Researcher: The target is the biotin carboxyl carrier protein of acetyl-CoA carboxylase, from Pseudomonadota: MLEVTAPFVGIFYRAPRPGAPPYIEVGSQVVEDTTIGIIEVMKLMNAVRAEARGTVVEILVADGAVVEYGQALVRISRGAQRG

The starting antibody Fv is: VH: EVQLVQSGAEVKKPGASVKVSCKASGYNFLNFEMYWVRQAPGQGLEWIGEILPGSGITNFNEKFKSRATLTVDTSTSTAYLELSSLRSEDTAVYYCARSYSGSYWGQGTLVTVSS VL: DIQMTQSPSSLSASVGDRVTITCKASQNIINRVAWFQQKPGKAPKGLIRSASTLASGVPSRFSGSGSGTDFTLTISSLQPEDFATYYCQQSFLGSSTFGQGTKVEIK

Here is the predicted structure of the unmutated complex.
């Protein structure tokens, strides 16, 4: 079980824009570079990447919530390590 | 299979503009950042900027911000870099890349600016 | 504007040597560093992200370390295919900068 953590303090958004579907949901398959959300830091928008390969099992932070550096955002179940 | 295929080489005069395309395939275009990087002959890598295709959000190297435009066409999964007011020092190979960790890069587009 | 100062600019080493390349950021960038390998005539290839995370498919002889301002790429046992130029890149808060590169030559 891996956690995707916030790389910056800021406001976390789950979707690319208001009204759009979230980047990921519980059950989504992700790879290391998959965008899982956006963090707004001082009006700059920064993609947050999964940084791991696997399946999203839990989303820990609400859309529009303030997050802190290192705060867990998403939990990922890794794929098989040996095949 | 993930692929990024760029438009062909360009020759331009100083003061002109160039528009480089980068067609993506093999993945969900909306879910990954697209970076633009250039490399002048014999020189190192230089970041131009990035775009989030789903939102249209862009971030730029300040050096290029006044002259560079990044856009996408989501219906064709194609990213574009337009650089205006070209100078001879803009002669470089221009790359698109998916994410800064760099697993997937386009083949590069040589842009030559000469009088 | 965040500068990345990379050293050395070039080095020569023998197959099997441990090679260390460093990057220093002009301000604290936490762990927002990636490392790339580029061979002549080719696009760069990602090796390390987030200072220490090995990219998929990259041999385990490559490793990254550091936080804050000082970052290191290490090749634990240099192989002939590791002849290349290496770049660090910062990606802190909506900006990015590459180091100037380190050319690794095999003796």
């Amino acid at each position: 079980m891996l956690e995707v953590t916030a790389p910056f303090v800021g406001i976390f958004y789950r979707a690319p824009r208001p009204g759009a579907p979230p980047y990921i949901e519980v059950g989504s398959q992700v790879v290391e570079d998959t965008t899982i959300g956006i963090i707004e830091v001082m009006k700059l928008m920064n993609a947050v990447r999964a940084e791991a390969r696997g399946t999203v099992v839990e989303i820990l932070v609400a859309d529009g919530a303030v997050v802190e550096y290192g705060q867990a955002l998403v939990r990922i179940s890794r794929g098989a390590q040996r095949g | 299979e993930v692929q990024l295929v760029q438009s062909g080489a360009e020759v331009k005069k100083p003061g002109a503009s160039v528009k480089v395309s980068c067609k993506a395939s093999g993945y969900n275009f909306l879910n990954f950042e697209m970076y633009w990087v250039r490399q002048a002959p014999g020189q190192g890598l230089e970041w131009i900027g990035e775009i989030l295709p789903g939102s249209g959000i862009t971030n730029f190297n300040e050096k290029f911000k006044s002259r560079a435009t990044l856009t996408v066409d989501t219906s064709t999964s194609t990213a574009y870099l337009e650089l205006s007011s070209l100078r001879s020092e803009d002669t470089a190979v221009y790359y698109c890349a998916r994410s800064y960790s760099g697993s997937y890069w386009g083949q590069g587009t040589l842009v030559t600016v000469s009088s | 504007d965040i500068q990345m100062t990379q050293s050395p600019s070039s080095l020569s080493a023998s197959v099997g040597d441990r090679v260390t390349i460093t990057c220093k950021a002009s301000q604290n960038i936490i762990n927002r560093v990636a490392w790339f390998q580029q061979k002549p005539g080719k696009a760069p290839k990602g090796l390390i992200r987030s200072a220490s995370t090995l990219a998929s498919g990259v041999p385990s002889r490559f490793s990254g370390s550091g936080s804050g301002t000082d970052f290191t790429l290490t090749i634990s046992s240099l192989q002939p295919e590791d002849f290349a130029t290496y770049y660090c890149q910062q990606s802190f808060l909506g900006s990015s900068t590459f180091g100037q590169g380190t050319k690794v030559e095999i003796k």

Where does it sit?

Modeller: Across strands bearing target Ile38, Val41, Met45, Asn46, Ala47 and Arg49, and loops including Phe8, Pro16, Arg17, Tyr23, Val31 to Thr35, Glu51 and Tyr69. Every structure and binding effect here is predicted from modelled interfaces, not measured. Numbering is sequential along each chain; antibody residues are marked VH or VL, and the rest are the target's.

Researcher: Might the VL Arg32 to Val mutant be expected to bind more poorly?

Modeller: Yes, poorer binding is expected. This CDR-L1 arginine lies near the like-charged Arg49, so removing it looks attractive, but valine yields no reliable pose. The contacts don't explain why.

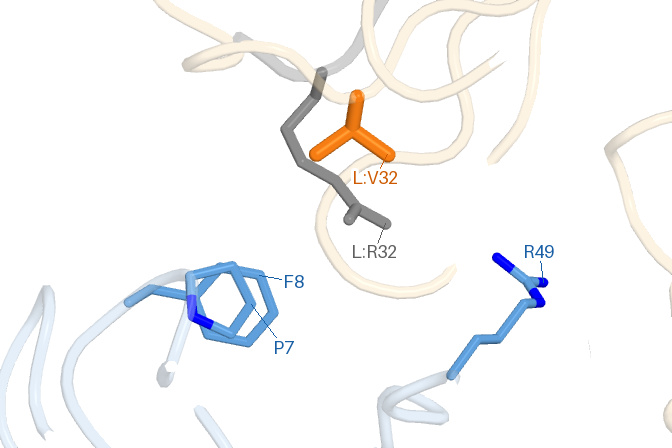
VL Arg32 to Val near Pro7, Phe8 and Arg49, with the old side chain gray, the new orange and target residues blue. Here and below, any dashes link polar atoms that lie close in one sampled model; the description keeps to bonds found in a majority of the models.

Researcher: Tell me whether VH Asn31 to Ala affects binding.

Modeller: It seems to: predicted binding weakens. This CDR-H1 residue hydrogen-bonds to Thr35 through its backbone. Alanine could do likewise, yet its pose is uncertain, suggesting the side chain also matters.

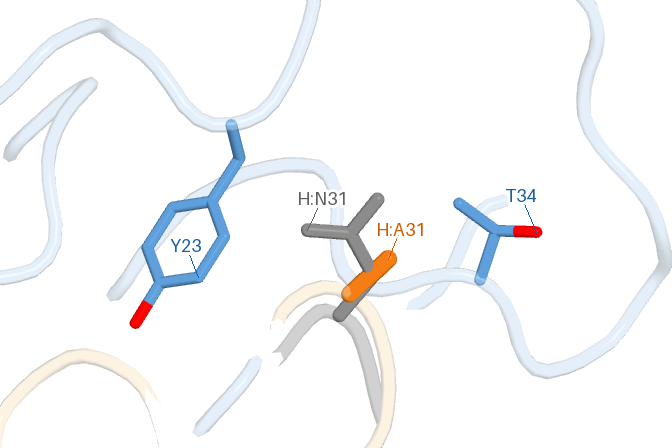
VH Asn31 to Ala, with Tyr23 and Thr34.

Researcher: After VL Ser91 to Arg, does the antibody bind more or less avidly?

Modeller: Less avidly, the model suggests. The CDR-L3 serine makes no lasting target contact, and the mutant cannot be placed confidently. A bulky cation may be unwelcome near Arg49.

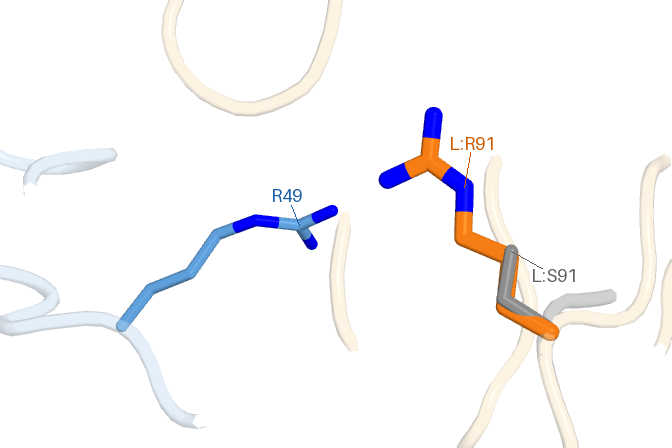
VL Ser91 to Arg, with Arg49.

Researcher: Where does VH Asn31 to Thr stand relative to the reference, our best design so far?

Modeller: Behind it in predicted binding. Threonine stays polar but branches close to the backbone, perhaps disturbing the bonds to Thr35. With no dependable pose, that is conjecture.

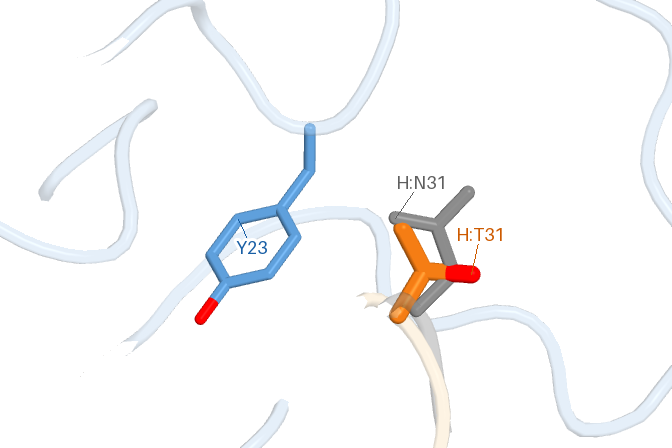
VH Asn31 to Thr, with Tyr23.

Researcher: Might VH Gly54 to Ala be expected to bind more poorly?

Modeller: No; it should bind better, and it becomes the reference. The CDR-H2 backbone keeps its hydrogen bond to Arg17, while the added methyl rests against Pro16 and Tyr23, probably filling a small hydrophobic gap between their rings.

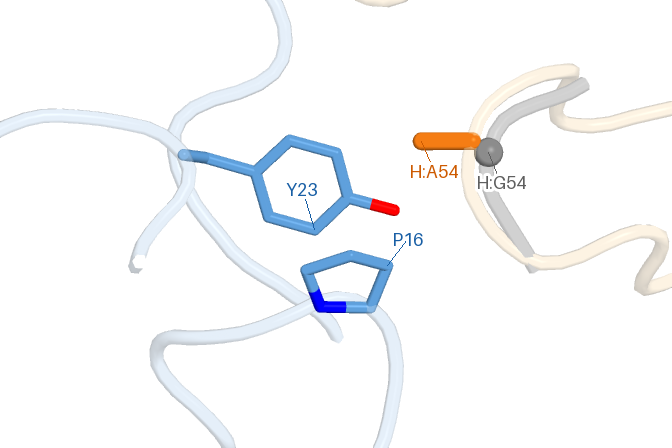
VH Gly54 to Ala, with Pro16 and Tyr23.

Researcher: Does VH Asn31 to His affect binding?

Modeller: Apparently: computed binding weakens. Histidine preserves the backbone bonds to Thr35 and its ring adds no contact, so the contacts leave the decline unexplained.

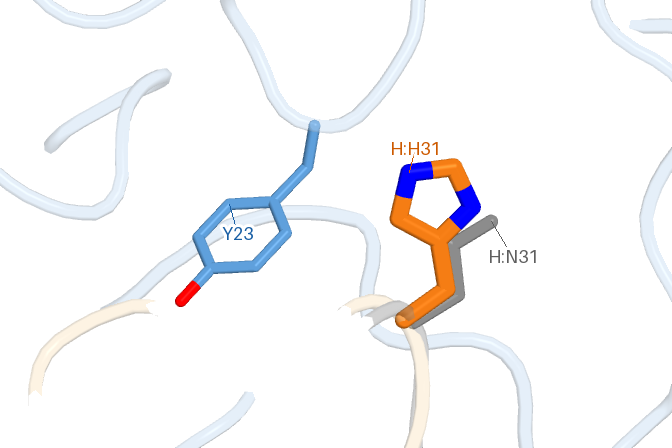
VH Asn31 to His, with Tyr23.

Researcher: After VH Ser55 to Arg, is binding more or less avid?

Modeller: Much less avid, by prediction. The small CDR-H2 serine sits against Pro16, whereas arginine leaves the pose unresolved. It may be too large, and it brings positive charge near Arg17.

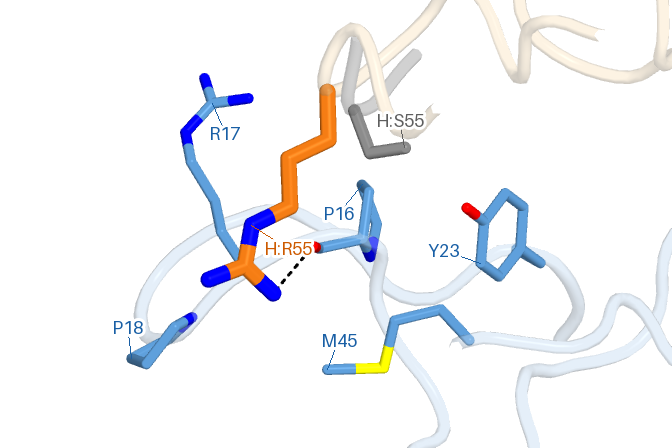
VH Ser55 to Arg, with Pro16, Arg17, Pro18, Tyr23 and Met45.

Researcher: Where does VL Arg32 to Leu stand against the reference?

Modeller: Far behind in modelled binding. Like valine, leucine removes the charge near Arg49 but gives no trustworthy pose. A longer hydrophobic side chain seems no substitute either.

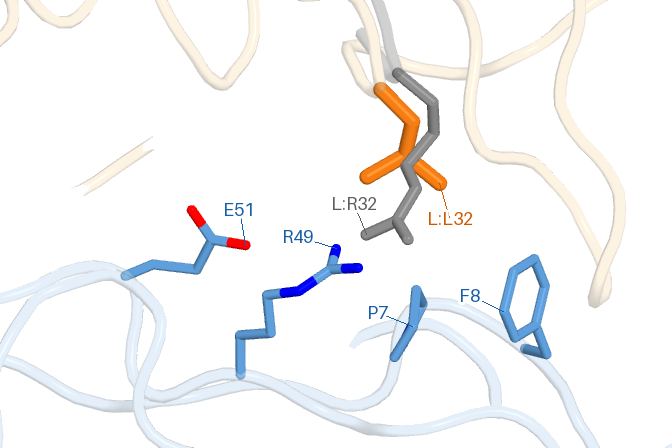
VL Arg32 to Leu, with Pro7, Phe8, Arg49 and Glu51.

Researcher: Might VH Ser99 to Lys bind more poorly?

Modeller: Yes, much poorer binding is expected. This CDR-H3 serine nestles against Asp33 and hydrogen-bonds to it. Lysine could in principle form a salt bridge, but no convincing pose emerges; it may be too long for so close a contact.

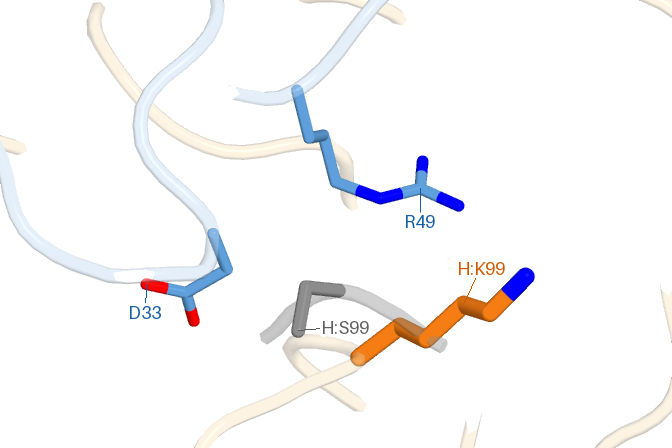
VH Ser99 to Lys, with Asp33 and Arg49.

Researcher: Tell me whether VL Arg32 to Tyr affects binding.

Modeller: It seems to: predicted binding weakens sharply, again with an uncertain pose. An aromatic ring serves no better than the aliphatic replacements, so arginine's reach or charge may outweigh any repulsion from Arg49.

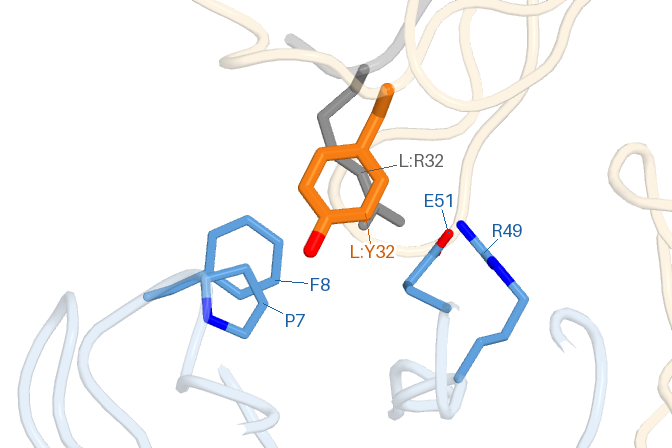
VL Arg32 to Tyr, with Pro7, Phe8, Arg49 and Glu51.

Researcher: After VH Asn31 to Leu, does the antibody bind more or less avidly?

Modeller: More avidly, the model suggests, and this mutant is the new reference. Leucine keeps the backbone bonds to Thr35 and adds packing against Thr34. It plausibly offers a nonpolar reach that alanine and threonine lack, with a better shape than histidine's flat, polar ring.

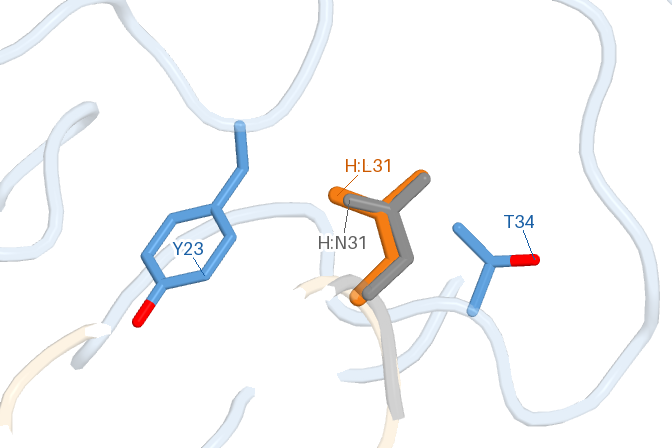
VH Asn31 to Leu, with Tyr23 and Thr34.

Researcher: Where does VH Ser55 to Phe stand?

Modeller: Far behind the reference in predicted binding. Serine's snug contact with Pro16 gives way to a doubtful pose. Since charged arginine and neutral phenylalanine both fare badly, bulk is the likelier problem.

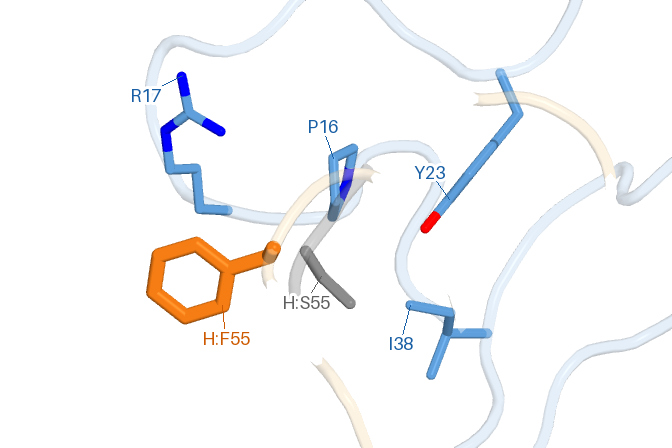
VH Ser55 to Phe, with Pro16, Arg17, Tyr23 and Ile38.

Researcher: Might VL Ile30 to Gln be expected to bind more poorly?

Modeller: No; it should bind better, and it joins VH Ala54 and VH Leu31 in the reference. The CDR-L1 isoleucine packs against Tyr69, while glutamine only grazes Pro7, Phe8 and Tyr69. A polar group may suit this edge, though the contacts don't account for the gain.

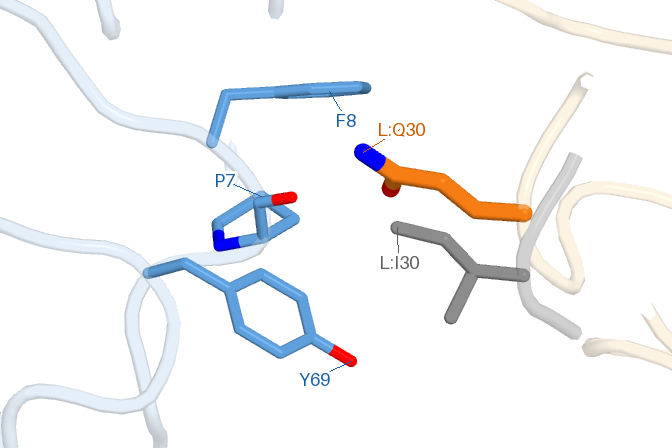
VL Ile30 to Gln, with Pro7, Phe8 and Tyr69.

Researcher: Does VH Tyr100 to Ser affect binding?

Modeller: It doesn't appear to, in the predictions. In the reference, this CDR-H3 tyrosine lies against Arg49 and hydrogen-bonds to Glu51. Serine trades both for a hydrogen bond to Arg49, which may compensate. Tyrosine stays.

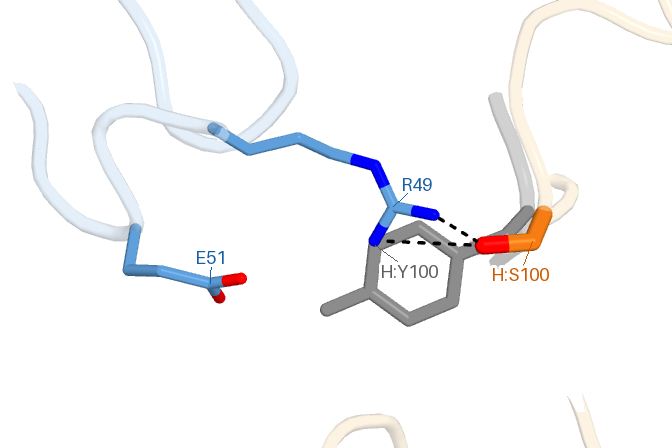
VH Tyr100 to Ser, with Arg49 and Glu51.

Researcher: After VH Ala54 to Gly, is binding more or less avid?

Modeller: Much less avid, as modelled. This reversal retains the backbone bond to Arg17 but loses the packing on Pro16 and Tyr23, reinforcing the case for the methyl group.

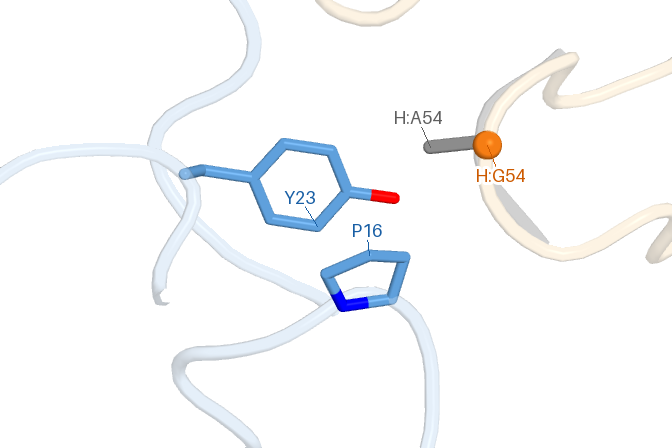
VH Ala54 to Gly, with Pro16 and Tyr23.

Researcher: Where does VH Asn59 to Gly stand relative to the reference?

Modeller: Far behind in computed binding. The CDR-H2 asparagine hydrogen-bonds to the backbone of Met45; glycine holds no stable contact. VH Ala54 also loses touch with Tyr23, so the asparagine may help seat the whole loop.

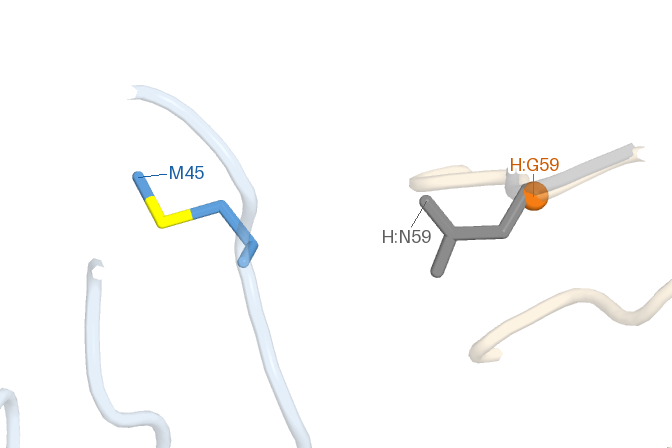
VH Asn59 to Gly, with Met45.

Researcher: Might VH Arg98 to Lys bind more poorly?

Modeller: Yes, poorer binding is expected. Either residue forms a salt bridge from CDR-H3 to Asp33, and the mutant even gains contact between VH Ile57 and Ile38. The contacts don't explain the loss, though arginine's broad guanidinium may hold a carboxylate better.

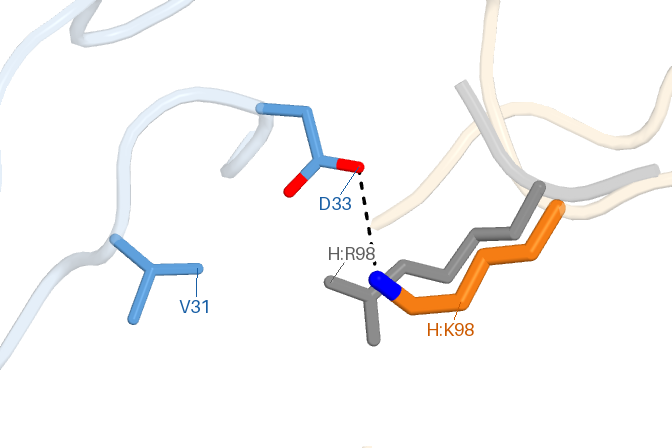
VH Arg98 to Lys, with Val31 and Asp33.

Researcher: Tell me whether VH Ala54 to Val affects binding.

Modeller: It seems to: predicted binding weakens greatly. Alanine fits against Pro16 and Tyr23 while bonding to Arg17, but valine has no clear pose. Its branched side chain probably overfills the gap that glycine leaves empty.

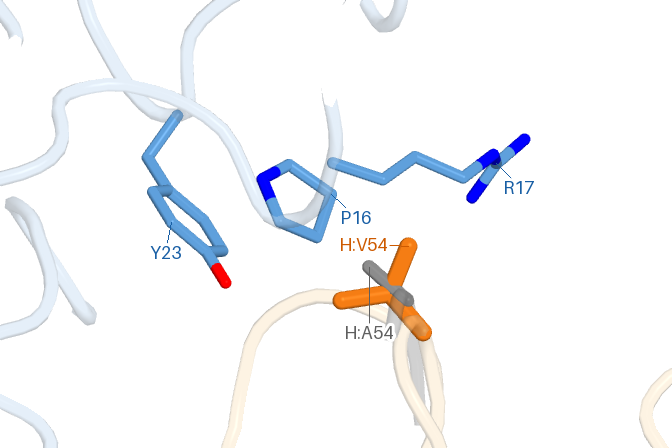
VH Ala54 to Val, with Pro16, Arg17 and Tyr23.

Researcher: Which design is best overall?

Modeller: The one combining VH Gly54 to Ala, VH Asn31 to Leu and VL Ile30 to Gln. It is predicted to bind far better than the start, with moderate confidence in its interface: VH: EVQLVQSGAEVKKPGASVKVSCKASGYNFLLFEMYWVRQAPGQGLEWIGEILPASGITNFNEKFKSRATLTVDTSTSTAYLELSSLRSEDTAVYYCARSYSGSYWGQGTLVTVSS VL: DIQMTQSPSSLSASVGDRVTITCKASQNIQNRVAWFQQKPGKAPKGLIRSASTLASGVPSRFSGSGSGTDFTLTISSLQPEDFATYYCQQSFLGSSTFGQGTKVEIK

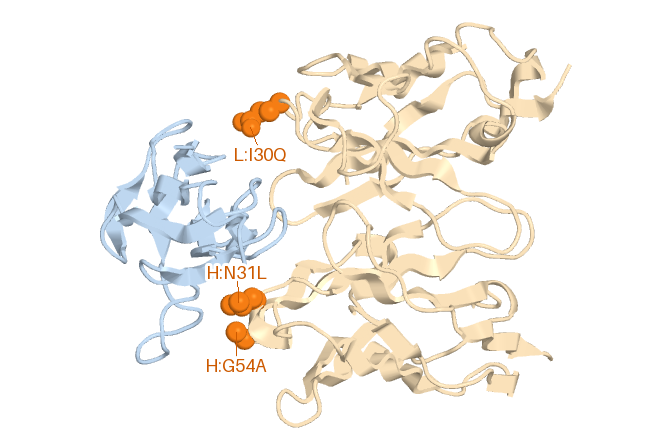
The final complex, target pale blue and antibody pale orange, with side chains that differ from the start as orange spheres.

Researcher: What does this target want from a binder?

Modeller: The predictions favor closely fitted nonpolar groups around Tyr23: alanine at VH 54, also against Pro16, and leucine at VH 31, which in the final model touches both Tyr23 and Thr34. Their backbones bond to Arg17 and Thr35 respectively.

They favor VH Asn59 for the Met45 backbone, VH Arg98 for Asp33, and small residues at VH 55 and VH 99. VL 30 does better with glutamine than isoleucine, and VH 100 accepts tyrosine or serine. VL 32 prefers arginine, which in the final model rests on Phe8.

Other contacts come from positions never varied: VH Glu33 pairs with Arg49, VL Gly94 bonds to Asn46, and VH Phe32, VH Leu52, VH Ile57, VL Phe92 and VL Leu93 cover a largely hydrophobic surface including Val31, Ile38, Met45, Phe8 and Val41.

The predictions argue against glycine or valine at VH 54, bulk at VH 55, losing the VH 59 side chain, long cations at VH 99 or VL 91, and removing VL Arg32 merely because a like charge sits nearby.